The target is the NTF2 domain of a putative G3BP-like protein from Schizosaccharomyces pombe: IGWMFVQEYYTYLNKEPNRLHCFYTKKSTLIHGDEGESISLCHGQQEIHNKILDLDFQNCKVLISNVDSLASSNGGIVIQVLGEMSNKGKLSRKFAQTFFLAEQPNGYFVLNDIFRF

The starting design is a 77-residue minibinder: SKSLLDRVHDRFMRFQSPELRRLMRKHRATSMSPVILLPGGEIIVIVVLRNHRTGAVRIYRYRLTDDRAELLSIESN

Here is the predicted structure of the unmutated complex.
């Protein structure tokens, strides 16, 4: 499940970034920032959508080197991703991203998302 | 020195650049974006060809070895 989700998420990031927020719900929270950066949480699908638009993914190159997944409470899954990302032709930067996937009737959604360079 | 992303991407392009240029023209794609995955010692390269004007998308999936890029699947929206 871990590699399948990660493949879908980052492929969708390139395919249709303006709809990436569809992985999330009104209950979801997101952090996206640099190492050591003080930032506020994004709460709910709308704030997450606005944040994703601000990141402005264009011609994004992604390499995913590690995906670890662990079963967690209430059928949830913790996923940790290590990779590199280059957006708009800029120099690639290493990142870590942690997802918590929660169950819903027809699959999973991202309840929590933490991204750090 | 080059990052791992750049090294893998450059190797992939050495094999596939002529074909990818042809596919870009065929699909009238305005962008080509790779997603590279390293599951279990394999290298999988997913190339997303997108036409931003029409919204058309074509997704080509390859397995990359030391001597070639092998096409595994094609998907469109």
């Amino acid at each position: 499940i871990g590699w399948m989700f990660v493949q879908e998420y980052y492929t969708y990031l390139n395919k249709e970034p303006n709809r990436l927020h569809c992985f999330y719900t009104k209950k979801s929270t997101l952090i996206h920032g640099d190492e050591g950066e003080s930032i506020s949480l994004c709460h709910g699908q709308q704030e997450i959508h606005n944040k994703i638009l601000d990141l402005d993914f264009q011609n994004c190159k992604v390499l995913i080197s590690n995906v670890d997944s662990l079963a967690s409470s209430n059928g949830g899954i913790v996923i940790q991703v290590l990779g590199e990302m280059s957006n708009k032709g800029k120099l690639s930067r290493k990142f870590a991203q942690t997802f918590f996937l929660a169950e819903q009737p027809n699959g999973y959604f991202v309840l929590n998302d933490i991204f750090r360079f | 020195s080059k990052s791992l992303l750049d090294r893998v991407h450059d190797r992939f392009m050495r094999f596939q650049s002529p074909e990818l240029r042809r596919l870009m023209r065929k699909h009238r794609a305005t962008s080509m974006s790779p997603v590279i995955l390293l599951p279990g010692g394999e290298i999988i390269v997913i190339v997303v060809l997108r036409n931003h004007r029409t919204g058309a998308v074509r997704i080509y999936r390859y397995r990359l070895t030391d001597d070639r890029a092998e096409l595994l699947s094609i998907e469109s929206n």

The site combines a target strand, K61 to S65, with a target helix carrying W3, Q7, Y10, N14 and K15. The binder's first strand pairs with that strand through the backbones of P34, I36 and L38, while its first helix lies against target L63 and E84. All structures and binding outcomes here come from prediction, not measurement. Below, residues belong to the binder unless marked as the target's.

Does H9Y/P34E improve the fit to the target? No, predicted binding is far worse. In the first helix, Y9 leans more fully on target K61 than histidine does. But E34 gives up proline's contact with target K61 and its backbone hydrogen bond to target V62, turning instead to target Y10, T11 and I64. Disrupted strand pairing is a plausible cause, though the two mutations cannot be separated.

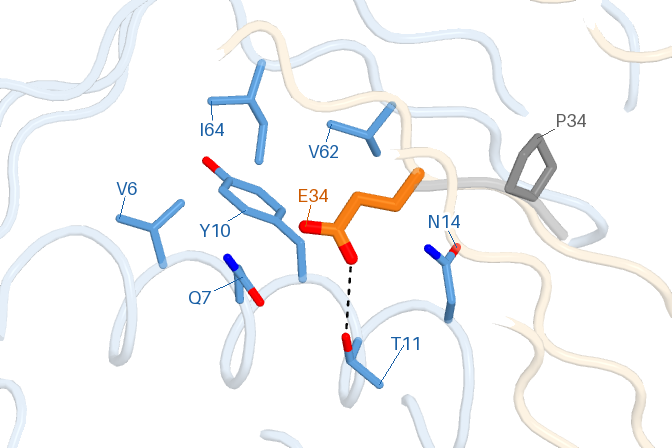
P34E, with the old side chain in gray, the new one in orange, and target residues including Y10, T11, V62 and I64 in blue. These views use one predicted model apiece and draw its polar contacts as dashes; the discussion ignores those that don't recur across predictions.

Is P39R better, worse or equivalent? Better, by prediction, and it becomes the baseline, the design on which further mutations are made. At the end of the first strand, both proline and arginine rest against target W3. No new partner appears, but arginine's long, positively charged side chain may suit the face of that aromatic ring better.

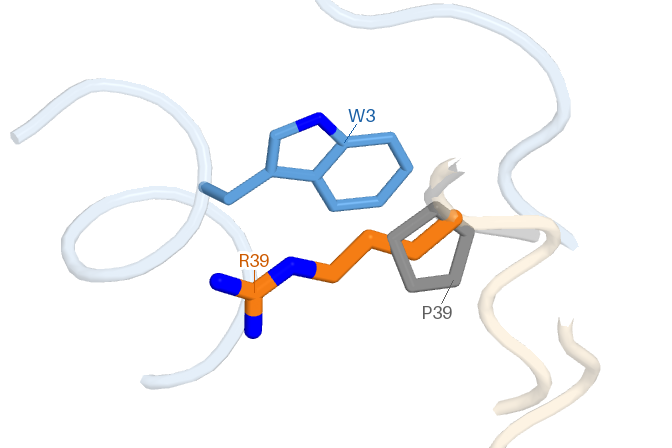
P39R beside target W3.

Does L4N/I36L make a better binder? No, it is predicted to make a far worse one. L36 preserves the backbone bonds to target V62 and I64 and the contact with target L63. In the helix, however, N4 only grazes target L63, and V8 loses it too. Stripping nonpolar cover from that leucine may be the main cost.

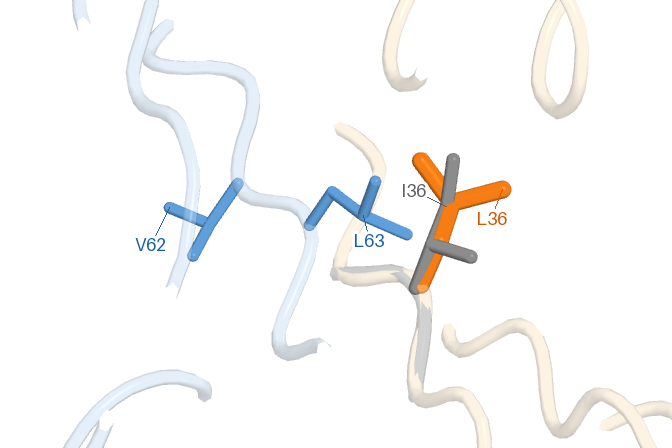
I36L with target V62 and L63.

Can R39P/V48I be regarded as beneficial? No, the modelled effect is detrimental. On the second strand, the larger I48 adds target T11 to its contacts with target N14 and K15, while P39 still meets target W3. Elsewhere, L5 loses target M85 and L38 loses target L63. Since the helpful arginine is removed, I48 cannot be judged alone.

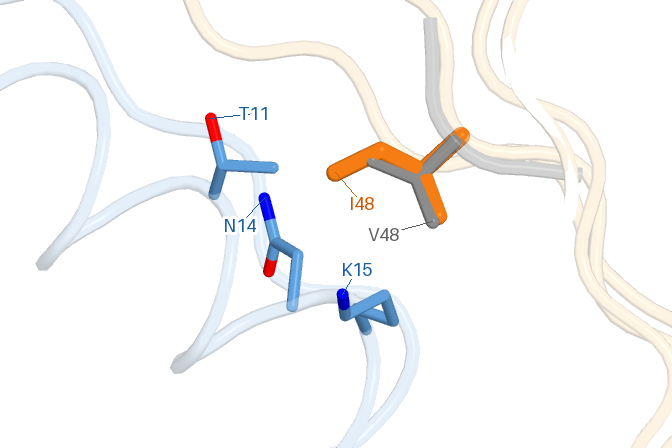
V48I with target T11, N14 and K15.

Does S33A/I36Y improve complementarity? No, predicted binding is about the same, so the baseline stays. Where serine simply touches target N14, A33 makes a backbone hydrogen bond to it and sits against target N59, C60 and K61. Y36 retains the strand pairing and the contact with target L63, suggesting there is room for a ring here.

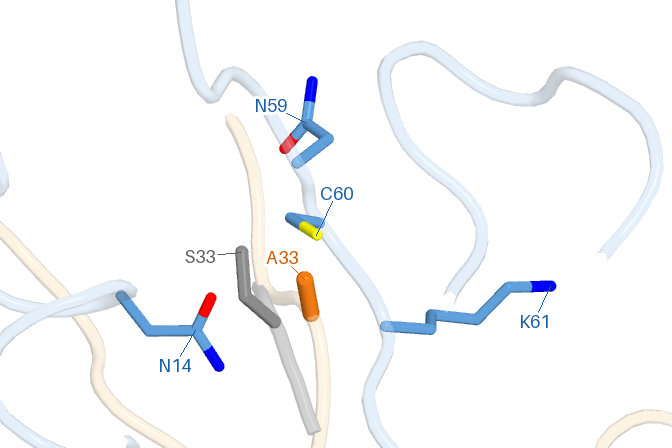
S33A among target N14, N59, C60 and K61.

Does L4H/L38I come out better, worse or level? Worse, in the prediction. H4 still touches target L63 and adds a backbone hydrogen bond to target E84. I38 keeps leucine's contacts with target L63 and S65 and its backbone bond to target I64. The contacts do not explain the decline.

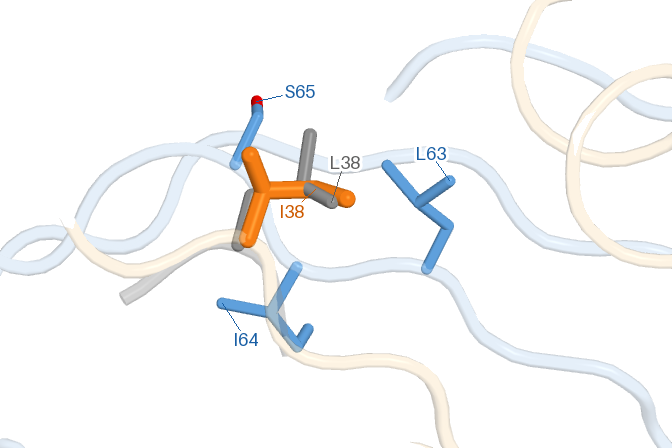
L38I alongside target L63, I64 and S65.

Does S17G/V35L make this a better binder? Yes, slightly, by prediction, and both mutations join the baseline. Position 17 in the first helix has no lasting target contact either way. On the first strand, V35 touches target Y10, whereas the longer L35 also reaches target V62, perhaps filling the nonpolar space between helix and strand more fully. H9 also settles against target K61.

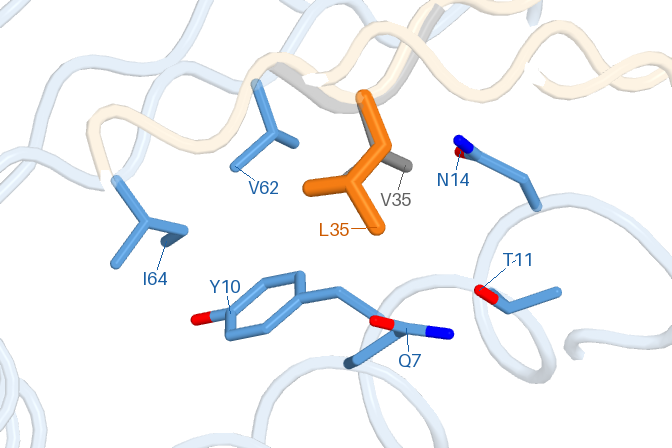
V35L with surrounding target residues, including Y10 and V62.

Is L5N/P34L beneficial for engaging the target? No, it is computed to be inconsequential and is not kept. In the helix, N5 loses leucine's contacts with target V62 and M85 but hydrogen-bonds to target S92 and the backbone of target K61. L34 adds backbone bonds to target N14 and C60, and D6 forms a salt bridge with target K61. New polar bonds may offset the lost packing.

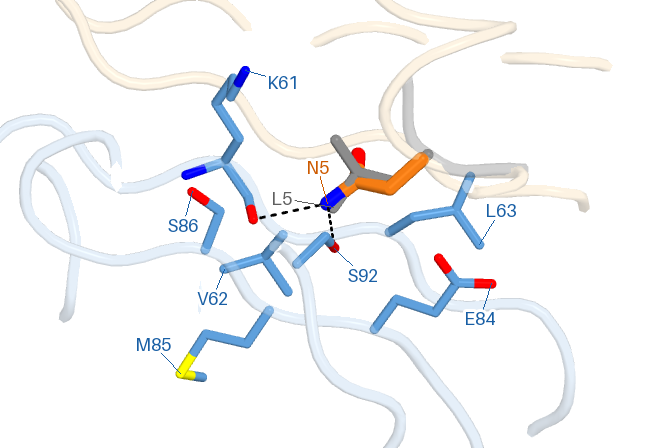
L5N near target K61, L63, E84 and S92.

Does T30I/R50Y improve the interface? No, predicted binding worsens. Position 30 makes no consistent contact before or after. On the second strand, R50 hydrogen-bonds to the backbone of target K15 and lies against target K15 and P17, all of which Y50 loses. A rigid ring probably cannot reproduce the reach of arginine's flexible hydrogen-bond donor.

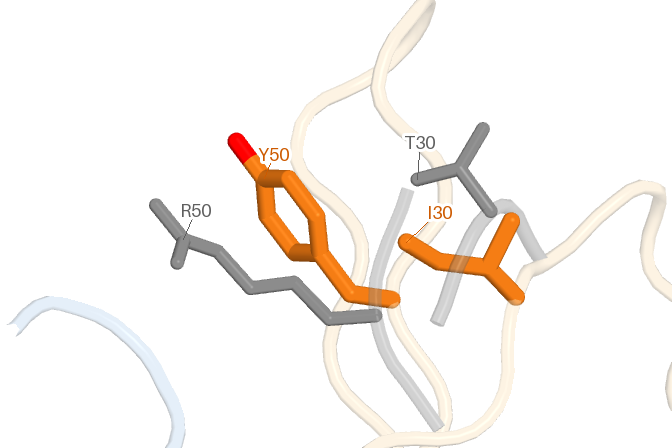
R50Y and T30I, with the old binder laid onto the new pose.

Is L35V/R39P a gain, a loss or a draw? A predicted loss. Both positions return to their starting residues: V35 no longer reaches target V62, and proline replaces arginine against target W3. A new hydrogen bond from R61 to target Q7 apparently does not compensate.

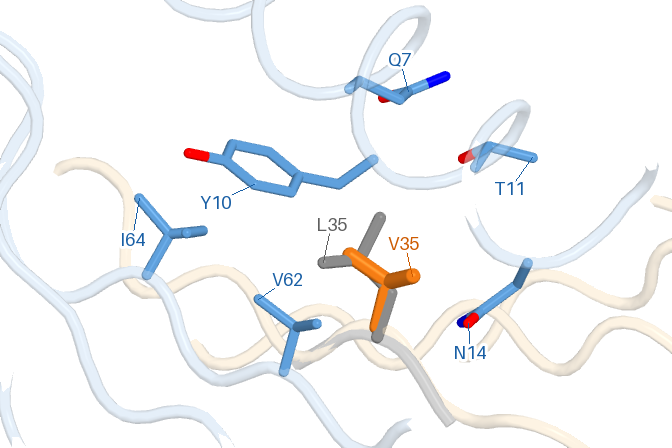
L35V with target Q7, Y10, V62 and I64.

Does G17S/R39P make a better binder? No, a worse one is predicted. Position 17 remains off the interface, and position 39 still touches target W3. Proline now accompanies a decline even with L35 in place, which supports a preference for arginine beside that tryptophan.

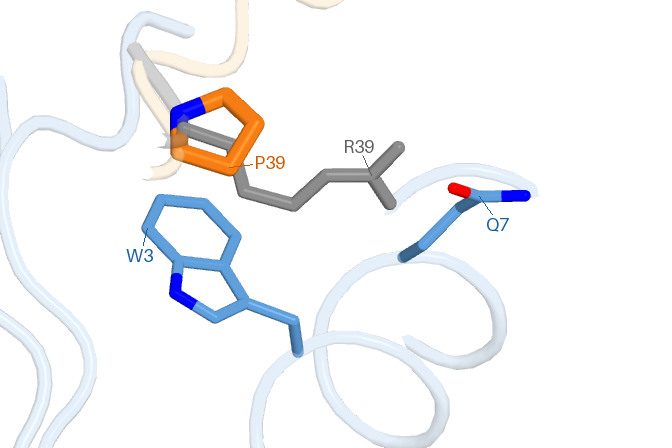
R39P next to target W3 and Q7.

Can H9D/L37Q be counted as beneficial? No, it makes little predicted difference and is left behind. D9 adds a salt bridge to target K61, while polar Q37 keeps target W3 but loses leucine's contacts with target Q7 and I64. The binder also shifts, and P34 loses its backbone bond to target V62. An even result can conceal a rearranged interface.

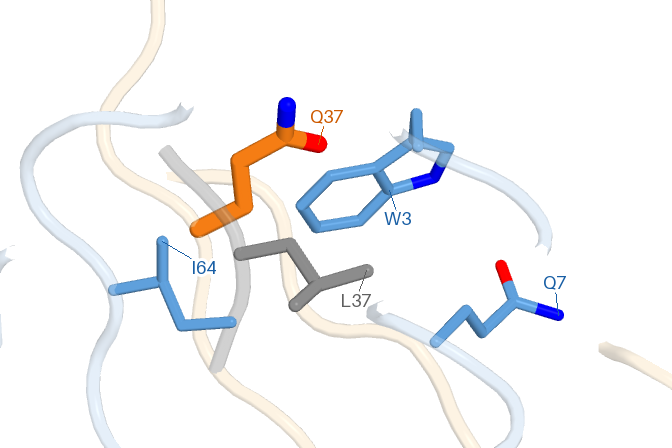
L37Q with target W3, Q7 and I64.

Does H9S/S31L improve the match between the surfaces? No, modelled binding worsens. The short S9 scarcely reaches target K61, where histidine rests, and L31 loses serine's faint contact with target N59. V8 also leaves target L63 and P34 leaves target K61, so thinner packing over the target strand may be responsible.

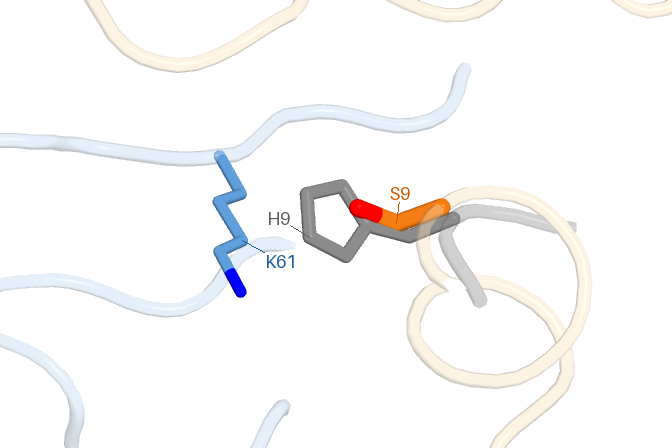
H9S beside target K61.

How does L35V/R50K compare: better, worse or equivalent? Equivalent, by prediction, so the baseline holds. V35 again loses target V62, suggesting that this contact matters only modestly. K50 packs less than arginine but preserves the hydrogen bond to the backbone of target K15. Given that tyrosine loses this bond, a flexible donor may be what counts.

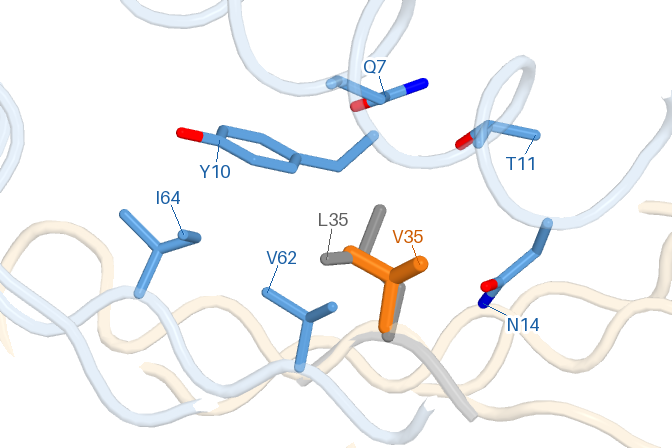
L35V amid target Y10, T11, N14 and V62.

Does P34A/S76A make a better binder? Yes, a slightly better one in the prediction, and both mutations are carried forward. Position 76, on the fourth strand, stays clear of the target. A34 keeps the backbone bond to target V62 and adds others to target C60 and N14, as L34 did. Unlike proline, these residues have a backbone NH, which probably lets the strand pairing extend. E34 has one too but does not make these bonds, so the side chain seems to matter as well.

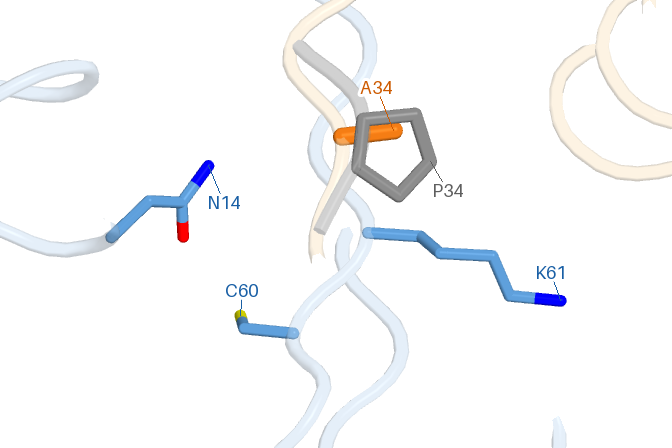
P34A with target N14, C60 and K61.

Is L5H/L35N helpful for engaging the target? No, it is predicted to be severely detrimental. In the baseline, L5 nestles among target K61, V62, L63, E84, M85 and S92, while L35 meets target Q7, Y10 and V62. With both replaced, the binder cannot be placed reliably, so there are no new contacts to read. Making two nonpolar anchors polar at once is the likely problem.

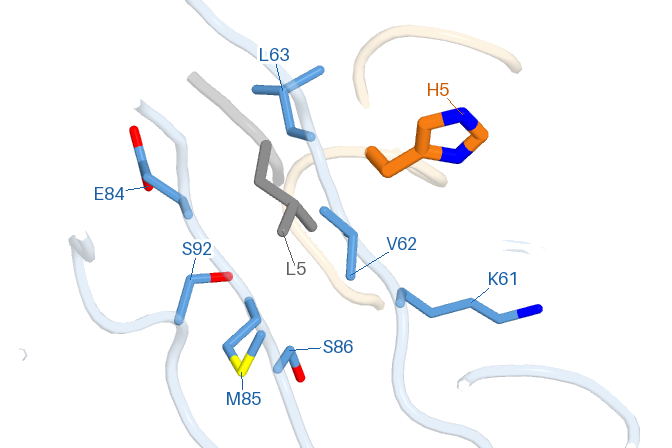
L5H with target residues including K61, L63, E84 and M85.

Does S3R/L5E improve complementarity? No, computed binding worsens. In the opening loop, R3 loses serine's hydrogen bonds to target E84 and S92 and brings a positive charge close to target K94. E5 hydrogen-bonds to target S92 but gives up target V62 and M85, and puts an acid beside target E84. Both charge repulsion and lost packing could contribute.

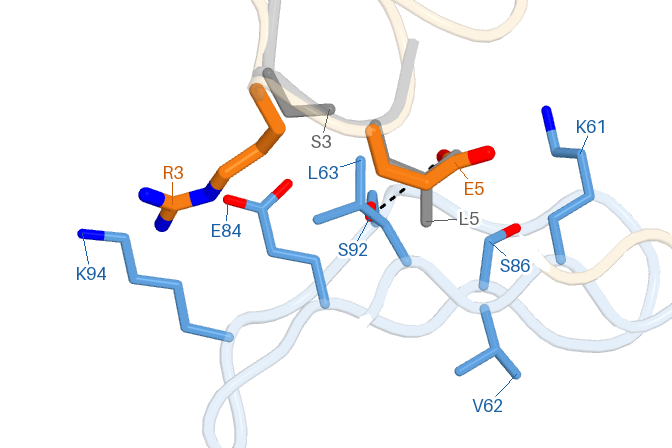
L5E and S3R near target L63, E84, S92 and K94.

Is I36V/L38H better, worse or much the same? Much the same in predicted binding, and it is not adopted. Both residues keep their backbone bonds to the target strand and their contact with target L63, although H38 loses target S65. These positions may tolerate change because so much of their grip comes from the backbone.

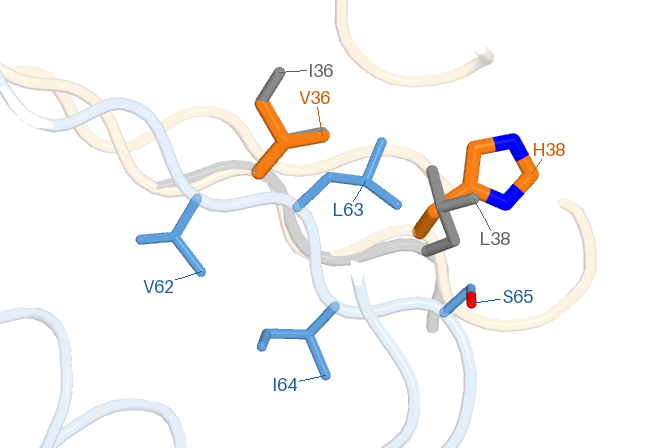
L38H and I36V along target V62, L63, I64 and S65.

The best design overall carries S17G/P34A/V35L/P39R/S76A, has a confidently modelled interface, and is predicted to bind far better than the start: SKSLLDRVHDRFMRFQGPELRRLMRKHRATSMSALILLRGGEIIVIVVLRNHRTGAVRIYRYRLTDDRAELLSIEAN

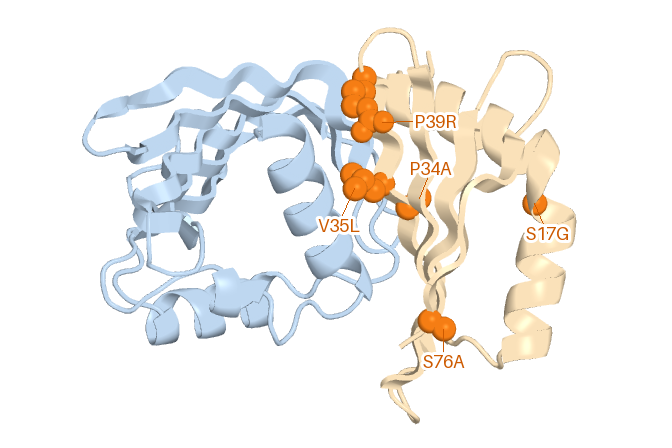
The final complex, with the target in pale blue, the binder in pale orange, and side chains that differ from the start as orange spheres.

What does this target want from a binder? The predictions favor a strand that pairs with target C60, V62 and I64 through positions 34, 36 and 38, with alanine at 34 and some freedom at the other two. Facing the target helix, they favor arginine at 39 against target W3, the only gain shown by a single mutation, and more tentatively leucine at 35 between target Y10 and V62. Leucine at 37 covers target W3, Q7 and I64, though a design with glutamine there holds level.

Around that strand, the favored designs keep leucines at 4 and 5 over target L63, a small hydrogen-bonding serine at 3, a residue at 9 that can engage target K61, and arginine or lysine at 50 to reach the backbone of target K15. The warnings all come from paired mutations, so they are less certain: the predictions disfavor polar residues at 4, glutamate at 34, tyrosine at 50, like charges beside target E84 and K94, and polar replacements at 5 and 35 together.